Designing a minibinder for a Vescimonas DUF1893 domain-containing protein

The target is a DUF1893 domain-containing protein from Vescimonas.

Target sequence: MTDLERAKEALTTIDCTCALCRDEEVRTTQLRGVAPLLSWLEEGLSGWSVADRVVGAGAAWLYTLLHPAMVYAPVMSRRATAILTQYGVPYTCDEVAESILNRTGTGLCPMEEATANAADPQQALAAIRQKVQELRAMSGR

Starting binder sequence: MSELERLVERVYRRFGSSEEEARRVAREAAALLSPEEKRRLLQYLREALEEKDEEEAAYRSAQGKFAIKALLRRKQ

Predicted starting complex, target first:
């Protein structure tokens, strides 16, 4: 099995939101949203094959900084695939969605919206970090 | 329209399908799927849309869309 195949298997058989594999070593996480990607950036991870549940533009921007060997998700947004292609990040998916709406259908997912005007990975990262802090402040009661 | 049709439309619209396409697929599902297929699909879609976590809800909705496509493909 390839590292990507191992990551995909872990994603479907283990209760996790994202799985990584490199040299047969598997890591999983239950962190949601872009949080695992931000953590892995701080850790300095690179070269891992990744199986993610859904990749929108926000995640795609972070993958341009993580330098994965390959990224798989069942669904990626059109914007996500454009970003990954532009920055040379290898990827595969089962379906490309024209957009990804929030769960109530009233607008884009928060990270799609936050990164809508980002022109490069550093602008996207800054927008994502600001949005995460805003969401935490709203829930910080 | 039936609850199944509304939920199928909602799933397709969530991933950027036009209103016209979403409605067409919803009508096909209502017309072509067996009662058992409809019941299983409906329960799955309800659970997916009740999920409050954005990423998990998107994932479950995507799996629902794949299931709809597979079921309808078998009717052709």
């Amino acid at each position: 099995m390839t590292d990507l195949e191992r990551a995909k298997e872990a994603l479907t058989t283990i209760d996790c939101t994202c799985a990584l594999c490199r040299d047969e070593e598997v890591r999983t996480t239950q962190l949601r949203g872009v949080a695992p990607l931000l953590s892995w950036l701080e850790e300095g991870l690179s070269g891992w094959s990744v199986a993610d549940r859904v990749v929108g533009a926000g995640a795609a921007w972070l993958y341009t900084l993580l330098h994965p060997a390959m990224v798989y998700a069942p669904v990626m947004s059109r914007r996500a695939t454009a970003i990954l292609t532009q920055y040379g990040v290898p990827y595969t998916c089962d379906e490309v969605a024209e957009s990804i709406l929030n769960r109530t259908g009233t607008g884009l997912c928060p990270m799609e919206e936050a990164t809508a005007n980002a022109a490069d990975p550093q602008q996207a990262l800054a927008a994502i970090r600001q949005k995460v802090q805003e969401l935490r402040a709203m829930s910080g009661r | 329209m039936s609850e199944l049709e509304r939920l199928v439309e909602r799933v397709y619209r969530r991933f950027g399908s036009s209103e016209e396409e979403a409605r067409r697929v919803a009508r096909e599902a209502a017309a072509l799927l067996s009662p058992e297929e409809k019941r299983r699909l409906l329960q799955y879609l309800r659970e997916a849309l009740e999920e409050k976590d954005e990423e998990e809800a998107a994932y479950r909705s995507a799996q629902g869309k794949f299931a709809i496509k597979a079921l309808l493909r078998r009717k052709q």

Every structure and binding outcome here is a prediction drawn from a modelled interface, not a measurement.

Where does the variant carrying Glu55Asp and Phe66Arg land relative to the starting design?

Prediction: Above it. The starting binder has no reliable placement on the target. In the variant, Asp55 of binder helix 4 rests against target Val54, and Arg66 in the same helix forms a salt bridge with target Asp94. Phenylalanine cannot pair charges this way, though either replacement could account for the gain. This variant becomes the working design.

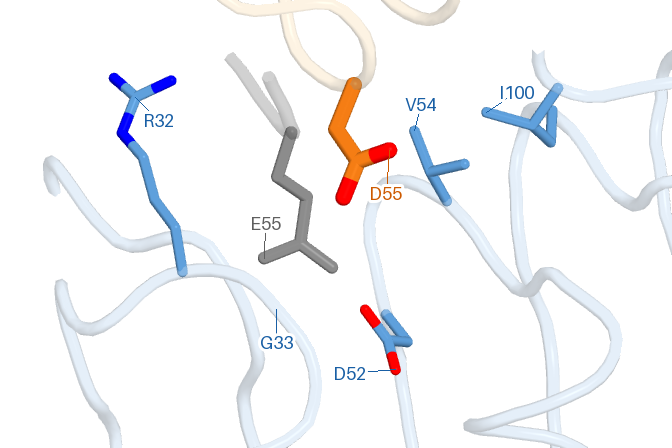
Glu55Asp near target Arg32, Gly33 and Val54, with the old side chain gray, the new one orange and target residues blue. These views use one predicted model apiece and draw its polar contacts as dashes; the text goes by what most predictions agree on, which may be fewer bonds.

What happens to affinity when Phe15His and Lys69Arg are introduced?

Prediction: Modelled affinity falls. In the working design, Phe15 in helix 1 lies against target Glu95 and Ala97, while Lys69 in helix 4 grazes Glu95. The variant cannot be placed with confidence. A more polar ring may suit the surface at Ala97 poorly, but the two effects cannot be separated. Neither replacement is kept.

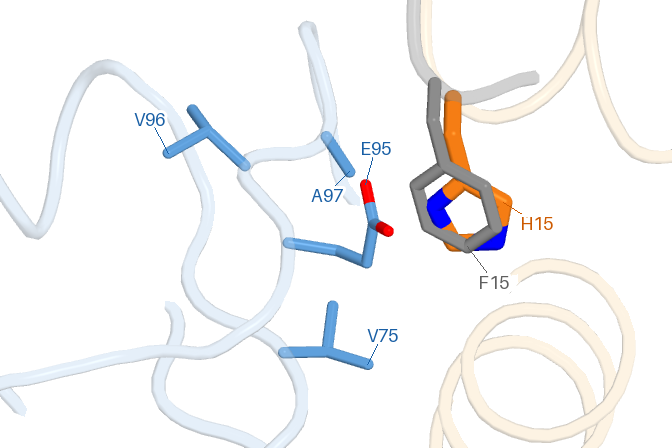
Phe15His, with the variant laid onto the earlier pose, near target Glu95, Val96 and Ala97.

What is Lys65Arg likely to do to binding?

Prediction: It is expected to enhance it. Arg65 in helix 4 preserves the lysine's salt bridge to target Glu95, though not its packing there. Elsewhere, binder Phe15 gains a backbone-to-backbone hydrogen bond with target Ser99, the backbone of binder Lys52 bonds to target Arg103, and binder Asp55 meets target Arg32. Arginine's longer reach may let the whole binder settle more favorably. The replacement is kept.

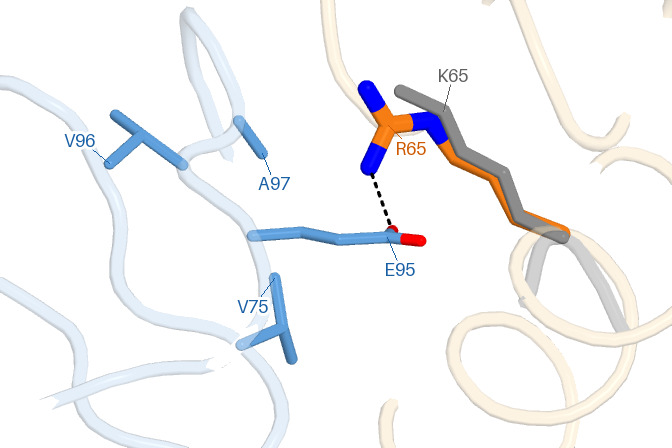
Lys65Arg, with the old binder laid onto the new pose, near target Val75 and Glu95.

Would Phe15Leu and Glu56Asp hurt how this binder sticks to the target?

Prediction: No, they are expected to have no real effect. Leu15 retains the backbone hydrogen bonds to target Glu98 and Ser99 and the contact with Ala97, but misses Ile100. Asp56 in helix 4 keeps the salt bridge to target Arg53 and adds one to Arg32, while binder Asp55 leaves target Arg32 and Gly33. Gains and losses may offset each other, and the working design stands.

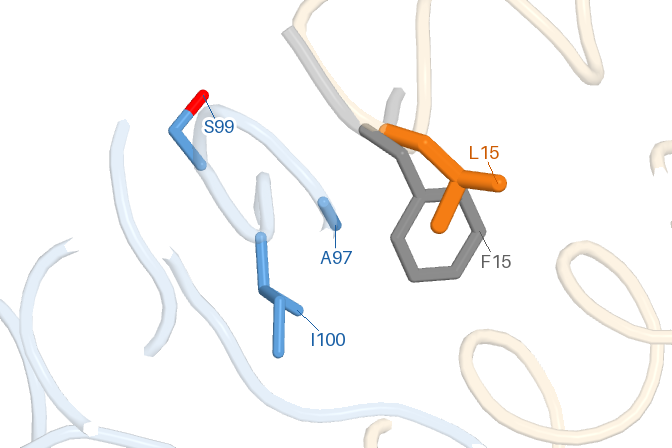
Phe15Leu beside target Ala97, Ser99 and Ile100.

Where does the variant with Arg14Ser and Ala58Ile land relative to the working design?

Prediction: Far above it. Ala58 in helix 4 only brushes target Val54 and Ile100, whereas the larger Ile58 presses against Ile100 and Cys109. In helix 1, Ser14 keeps the backbone pairing with target Leu101 but gives up the arginine side chain's hydrogen bond to it. Better filling of a hydrophobic patch is a plausible explanation, although neither replacement is tested alone. Both are carried forward.

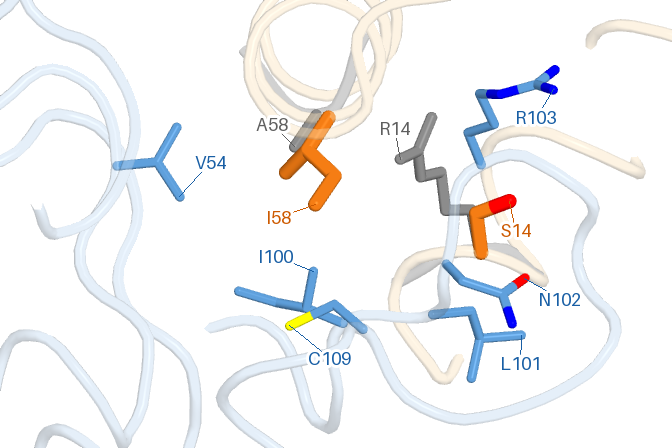
Arg14Ser and Ala58Ile with target Val54, Ile100, Leu101 and Cys109.

What happens to affinity when Ala31Ser is introduced?

Prediction: Computed affinity holds steady. Position 31 is in binder helix 2, and neither side chain makes lasting contact with the target. A close approach between the positive charges of binder Lys52 and target Arg103 disappears, without evident benefit. The working design keeps alanine.

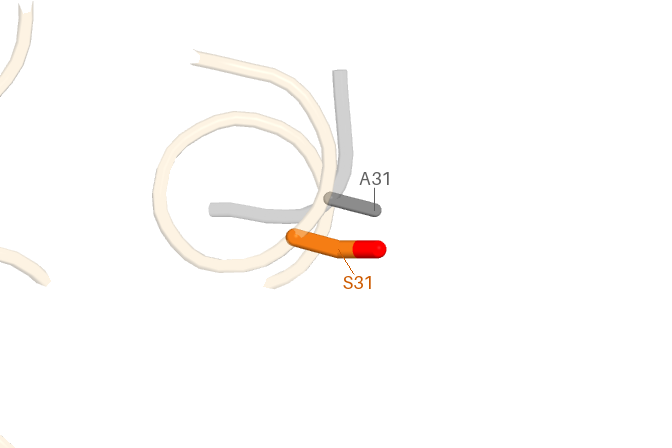
Ala31Ser, with no target residue close enough to be drawn.

What is Arg13Lys likely to do to binding?

Prediction: Likely nothing, as modelled. At this helix 1 position, both residues make only glancing contact with target Leu101. Exchanging one long, positive side chain for another appears to preserve whatever the position contributes. Arg13 stays.

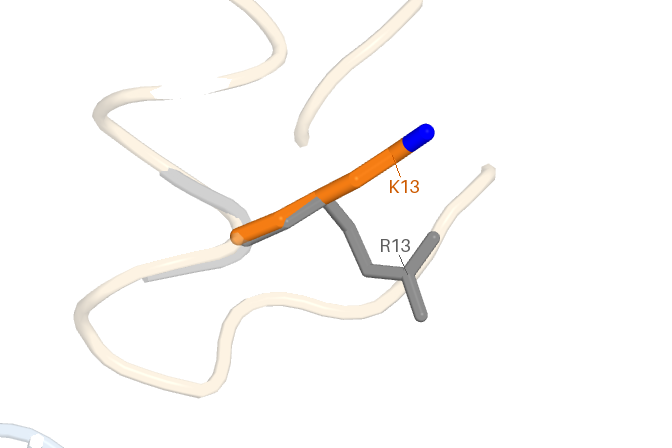
Arg13Lys, with no target residue near enough to appear.

Would Glu54Asn and Asp55Tyr hurt the binder's hold on the target?

Prediction: Yes, they are predicted to hurt greatly. In helix 4, Asn54 keeps the hydrogen bond to the backbone of target Arg103 and the contact with Asn102, but trades packing against Arg103 and Pro110 for Cys109. Asp55 sits against target Arg32 and Gly33 and bonds to the Gly33 backbone, whereas Tyr55 lies against Val54, Ile100 and Cys109. The binder shifts, and its Ser14 and Phe15 lose their previous backbone pairings. The bulky ring may force that move, but its effect is not isolated. Both replacements are dropped.

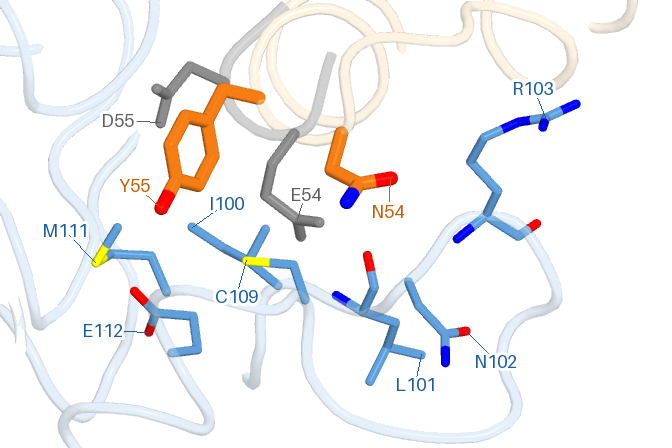
Glu54Asn and Asp55Tyr, with the old binder laid onto the new pose, near target Ile100, Asn102, Arg103 and Cys109.

Where does the Arg13Tyr variant land relative to the working design?

Prediction: Far below it. Tyr13 loses the arginine's faint contact with target Leu101. Farther away, binder Lys69 stops resting on target Glu95, and binder Arg66 gains a salt bridge to that residue. These modest changes do not explain so large a drop. Since lysine is tolerated, a flexible, positive side chain may matter here. Arg13 is retained.

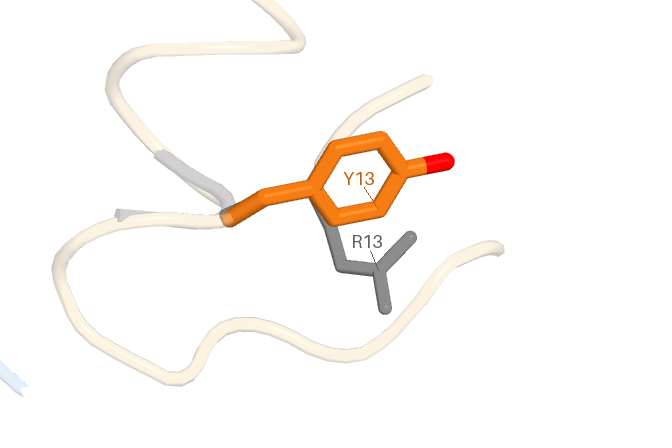
Arg13Tyr, with the old binder laid onto the new pose and no target residue close enough to show.

What happens to affinity when Glu56Asp is introduced by itself?

Prediction: Modelled affinity falls sharply. Asp56 still lies against target Arg32 and pairs with its charge, but the shorter side chain loses the salt bridge to target Arg53. Binder Asp53 also loses its packing against Arg32. In the earlier, neutral variant with Phe15Leu, Asp56 still reaches Arg53, which suggests that shortening is tolerated only where this bridge survives. Glu56 stays.

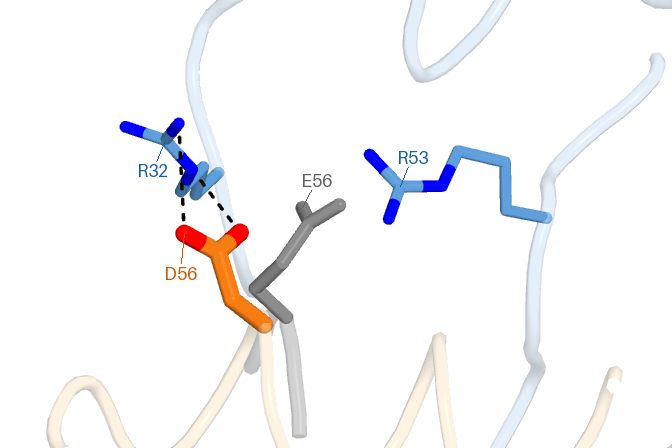
Glu56Asp beside target Arg32 and Arg53.

What is Phe15Tyr likely to do to binding?

Prediction: It is expected to diminish it. Tyr15 covers target Ala97 and Ile100 as phenylalanine does and keeps the backbone hydrogen bond with Glu98, but the bond with Ser99 is gone. Accommodating the added hydroxyl may nudge the binder backbone out of line. The working design keeps Phe15.

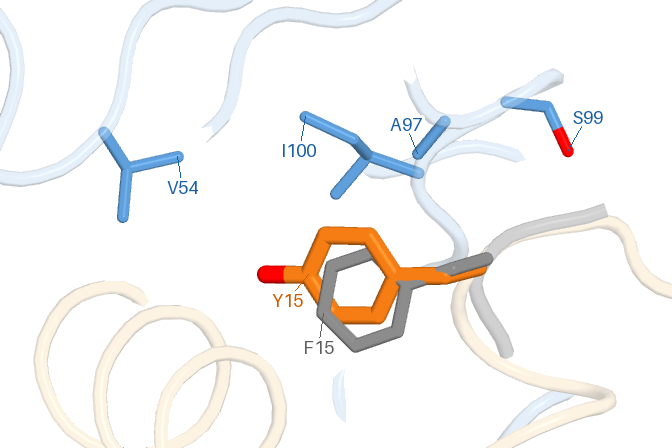
Phe15Tyr among target Val54, Ala97, Ser99 and Ile100.

Would Arg10Glu hurt how this binder sticks to the target?

Prediction: Yes, a large loss is predicted. Arg10 in helix 1 donates a hydrogen bond to the backbone of target Arg103. A charged glutamate cannot donate that bond, and Glu10 finds no stable partner on the target. The binder's backbone bond to Arg103 also moves from Lys52 to Glu51. Losing the long donor probably contributes to the drop, and the replacement is discarded.

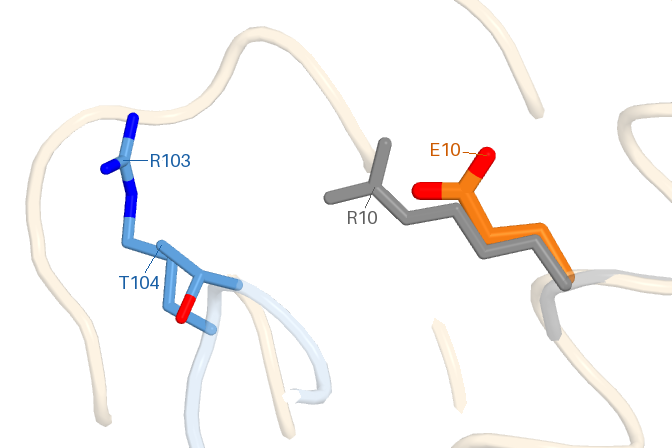
Arg10Glu near target Arg103 and Thr104.

Where does the variant with Lys52Glu and Tyr59Glu land relative to the working design?

Prediction: Far below it. Replacing Lys52, in a binder loop, removes a positive charge near target Arg103, but the backbone hydrogen bond to that residue goes too. Glu59 in helix 4 keeps the tyrosine's contacts with target Arg53 and Val54 and adds a salt bridge to Arg53. However, the binder shifts, and its Ser14 leaves target Leu101 to take over from Phe15 in pairing with Glu98 and Ser99. This slip may outweigh the better charge matching. Neither replacement is kept.

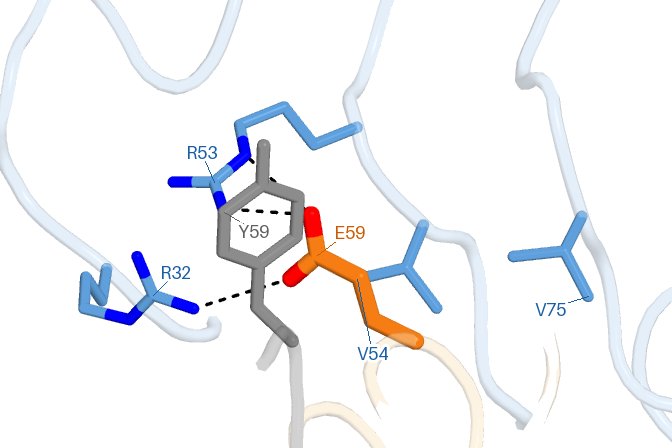
Tyr59Glu with target Arg32, Arg53, Val54 and Val75.

What happens to affinity when Ser61Met is introduced?

Prediction: Computed affinity rises. Ser61 in helix 4 has no persistent target contact, while the longer methionine just reaches target Arg103. Binder Arg10 gains a hydrogen bond to the backbone of target Thr104, and the charge of binder Lys52 no longer crowds Arg103, although binder Ile58 loses touch with target Cys109. With so light a direct contact, the benefit may be indirect. Met61 joins the working design.

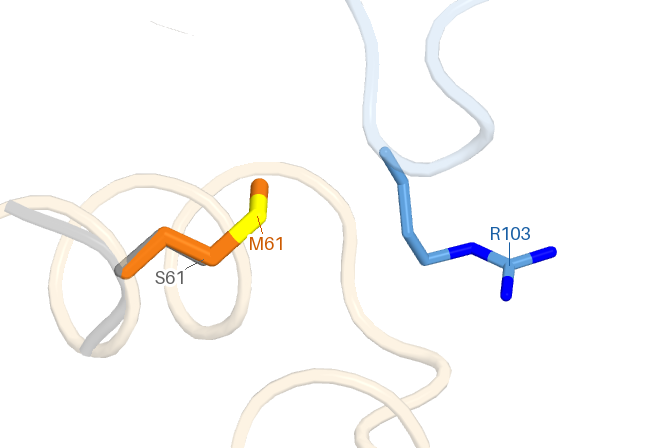
Ser61Met beside target Arg103.

What are Gly16Ala and Glu54Arg likely to do to binding?

Prediction: They are expected to diminish it greatly. Gly16, in a binder loop, skims target Glu98 and Ser99, and Ala16 sits more firmly against Glu98. Arg54 contacts target Cys109, giving up the glutamate's hold on Asn102, Arg103 and Pro110. The binder shifts, breaking the bonds from its Arg10 to target Arg103 and from its Ser14 to target Leu101. Arginine may be unwelcome beside the positive Arg103, though losing glycine's flexibility could also matter. Both replacements are dropped.

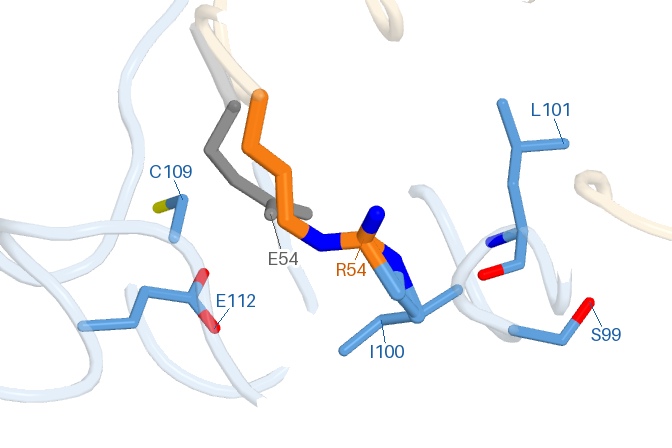
Glu54Arg, with the old binder laid onto the new pose, near target Ile100, Leu101, Cys109 and Glu112.

Would Ile58Tyr and Arg66His hurt the binder's hold on the target?

Prediction: Yes, they are predicted to hurt severely. In the working design, Ile58 rests on target Ile100, while Arg66 lies against target Pro74 and forms a salt bridge with Asp94. The variant has no dependable placement, so its contacts cannot be compared. Tyrosine may be too large for the site, and the shorter, mostly neutral histidine is probably a poor partner for Asp94. The working design is unchanged.

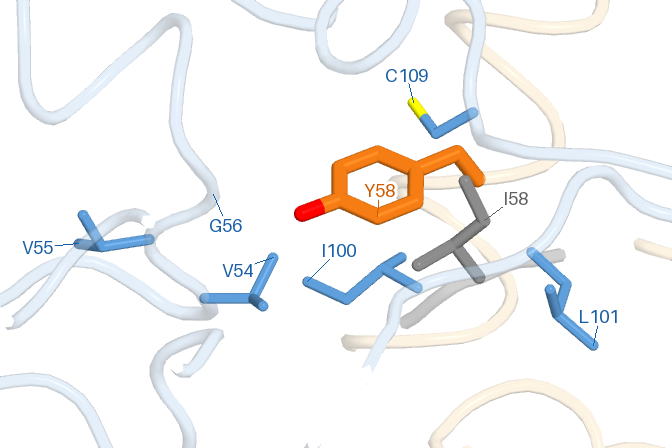
Ile58Tyr near target Val54, Ile100, Leu101 and Cys109.

The best design overall carries Arg14Ser, Glu55Asp, Ala58Ile, Ser61Met, Lys65Arg and Phe66Arg. It is predicted to bind far better than the starting design, and its interface is modelled with confidence.

Final binder sequence: MSELERLVERVYRSFGSSEEEARRVAREAAALLSPEEKRRLLQYLREALEEKDEDEAIYRMAQGRRAIKALLRRKQ

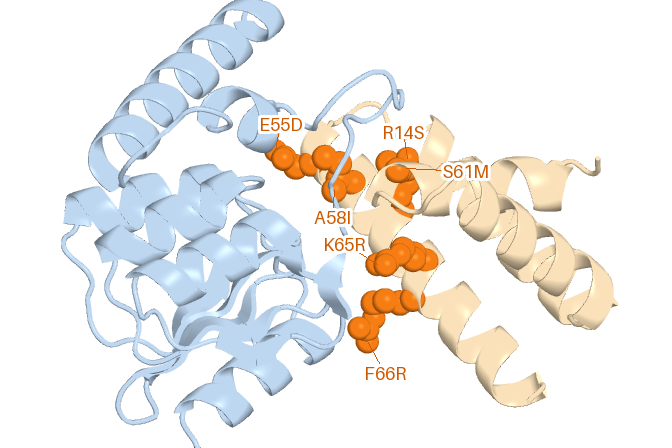
The final complex, with the target pale blue, the binder pale orange and side chains that differ from the start as orange spheres.

The predictions favor a binder whose backbone at positions 14 and 15 pairs with target Glu98, Ser99 and Leu101. Serine suffices at 14, while 15 appears to prefer a nonpolar side chain against target Ala97, with phenylalanine also reaching Ile100. Binder Arg10 supplies a long hydrogen-bond donor for the backbone of target Arg103 and Thr104, and position 13 accepts arginine or lysine.

In and just before helix 4, the predictions favor acidic residues first, hydrophobic ones next and basic ones last. Binder Asp53, Asp55 and Glu56 gather around target Arg32, with Glu56 long enough to reach Arg53, while binder Glu54 bonds to the backbone of target Arg103. Binder Ile58 and Tyr59 cover target Ile100 and Val54, and methionine is preferred to serine at 61. Binder Arg65, Arg66 and Lys69 complement target Asp94 and Glu95.

The predictions argue against glutamate at binder position 10, tyrosine at 13 or 15, and shortening Glu56 on its own. Paired replacements also cast doubt on tyrosine at 55 or 58 and on replacing Glu54 or Arg66. Every variant that moves the backbone pairing of binder Ser14 off target Leu101 fares far worse, even when it gains a salt bridge.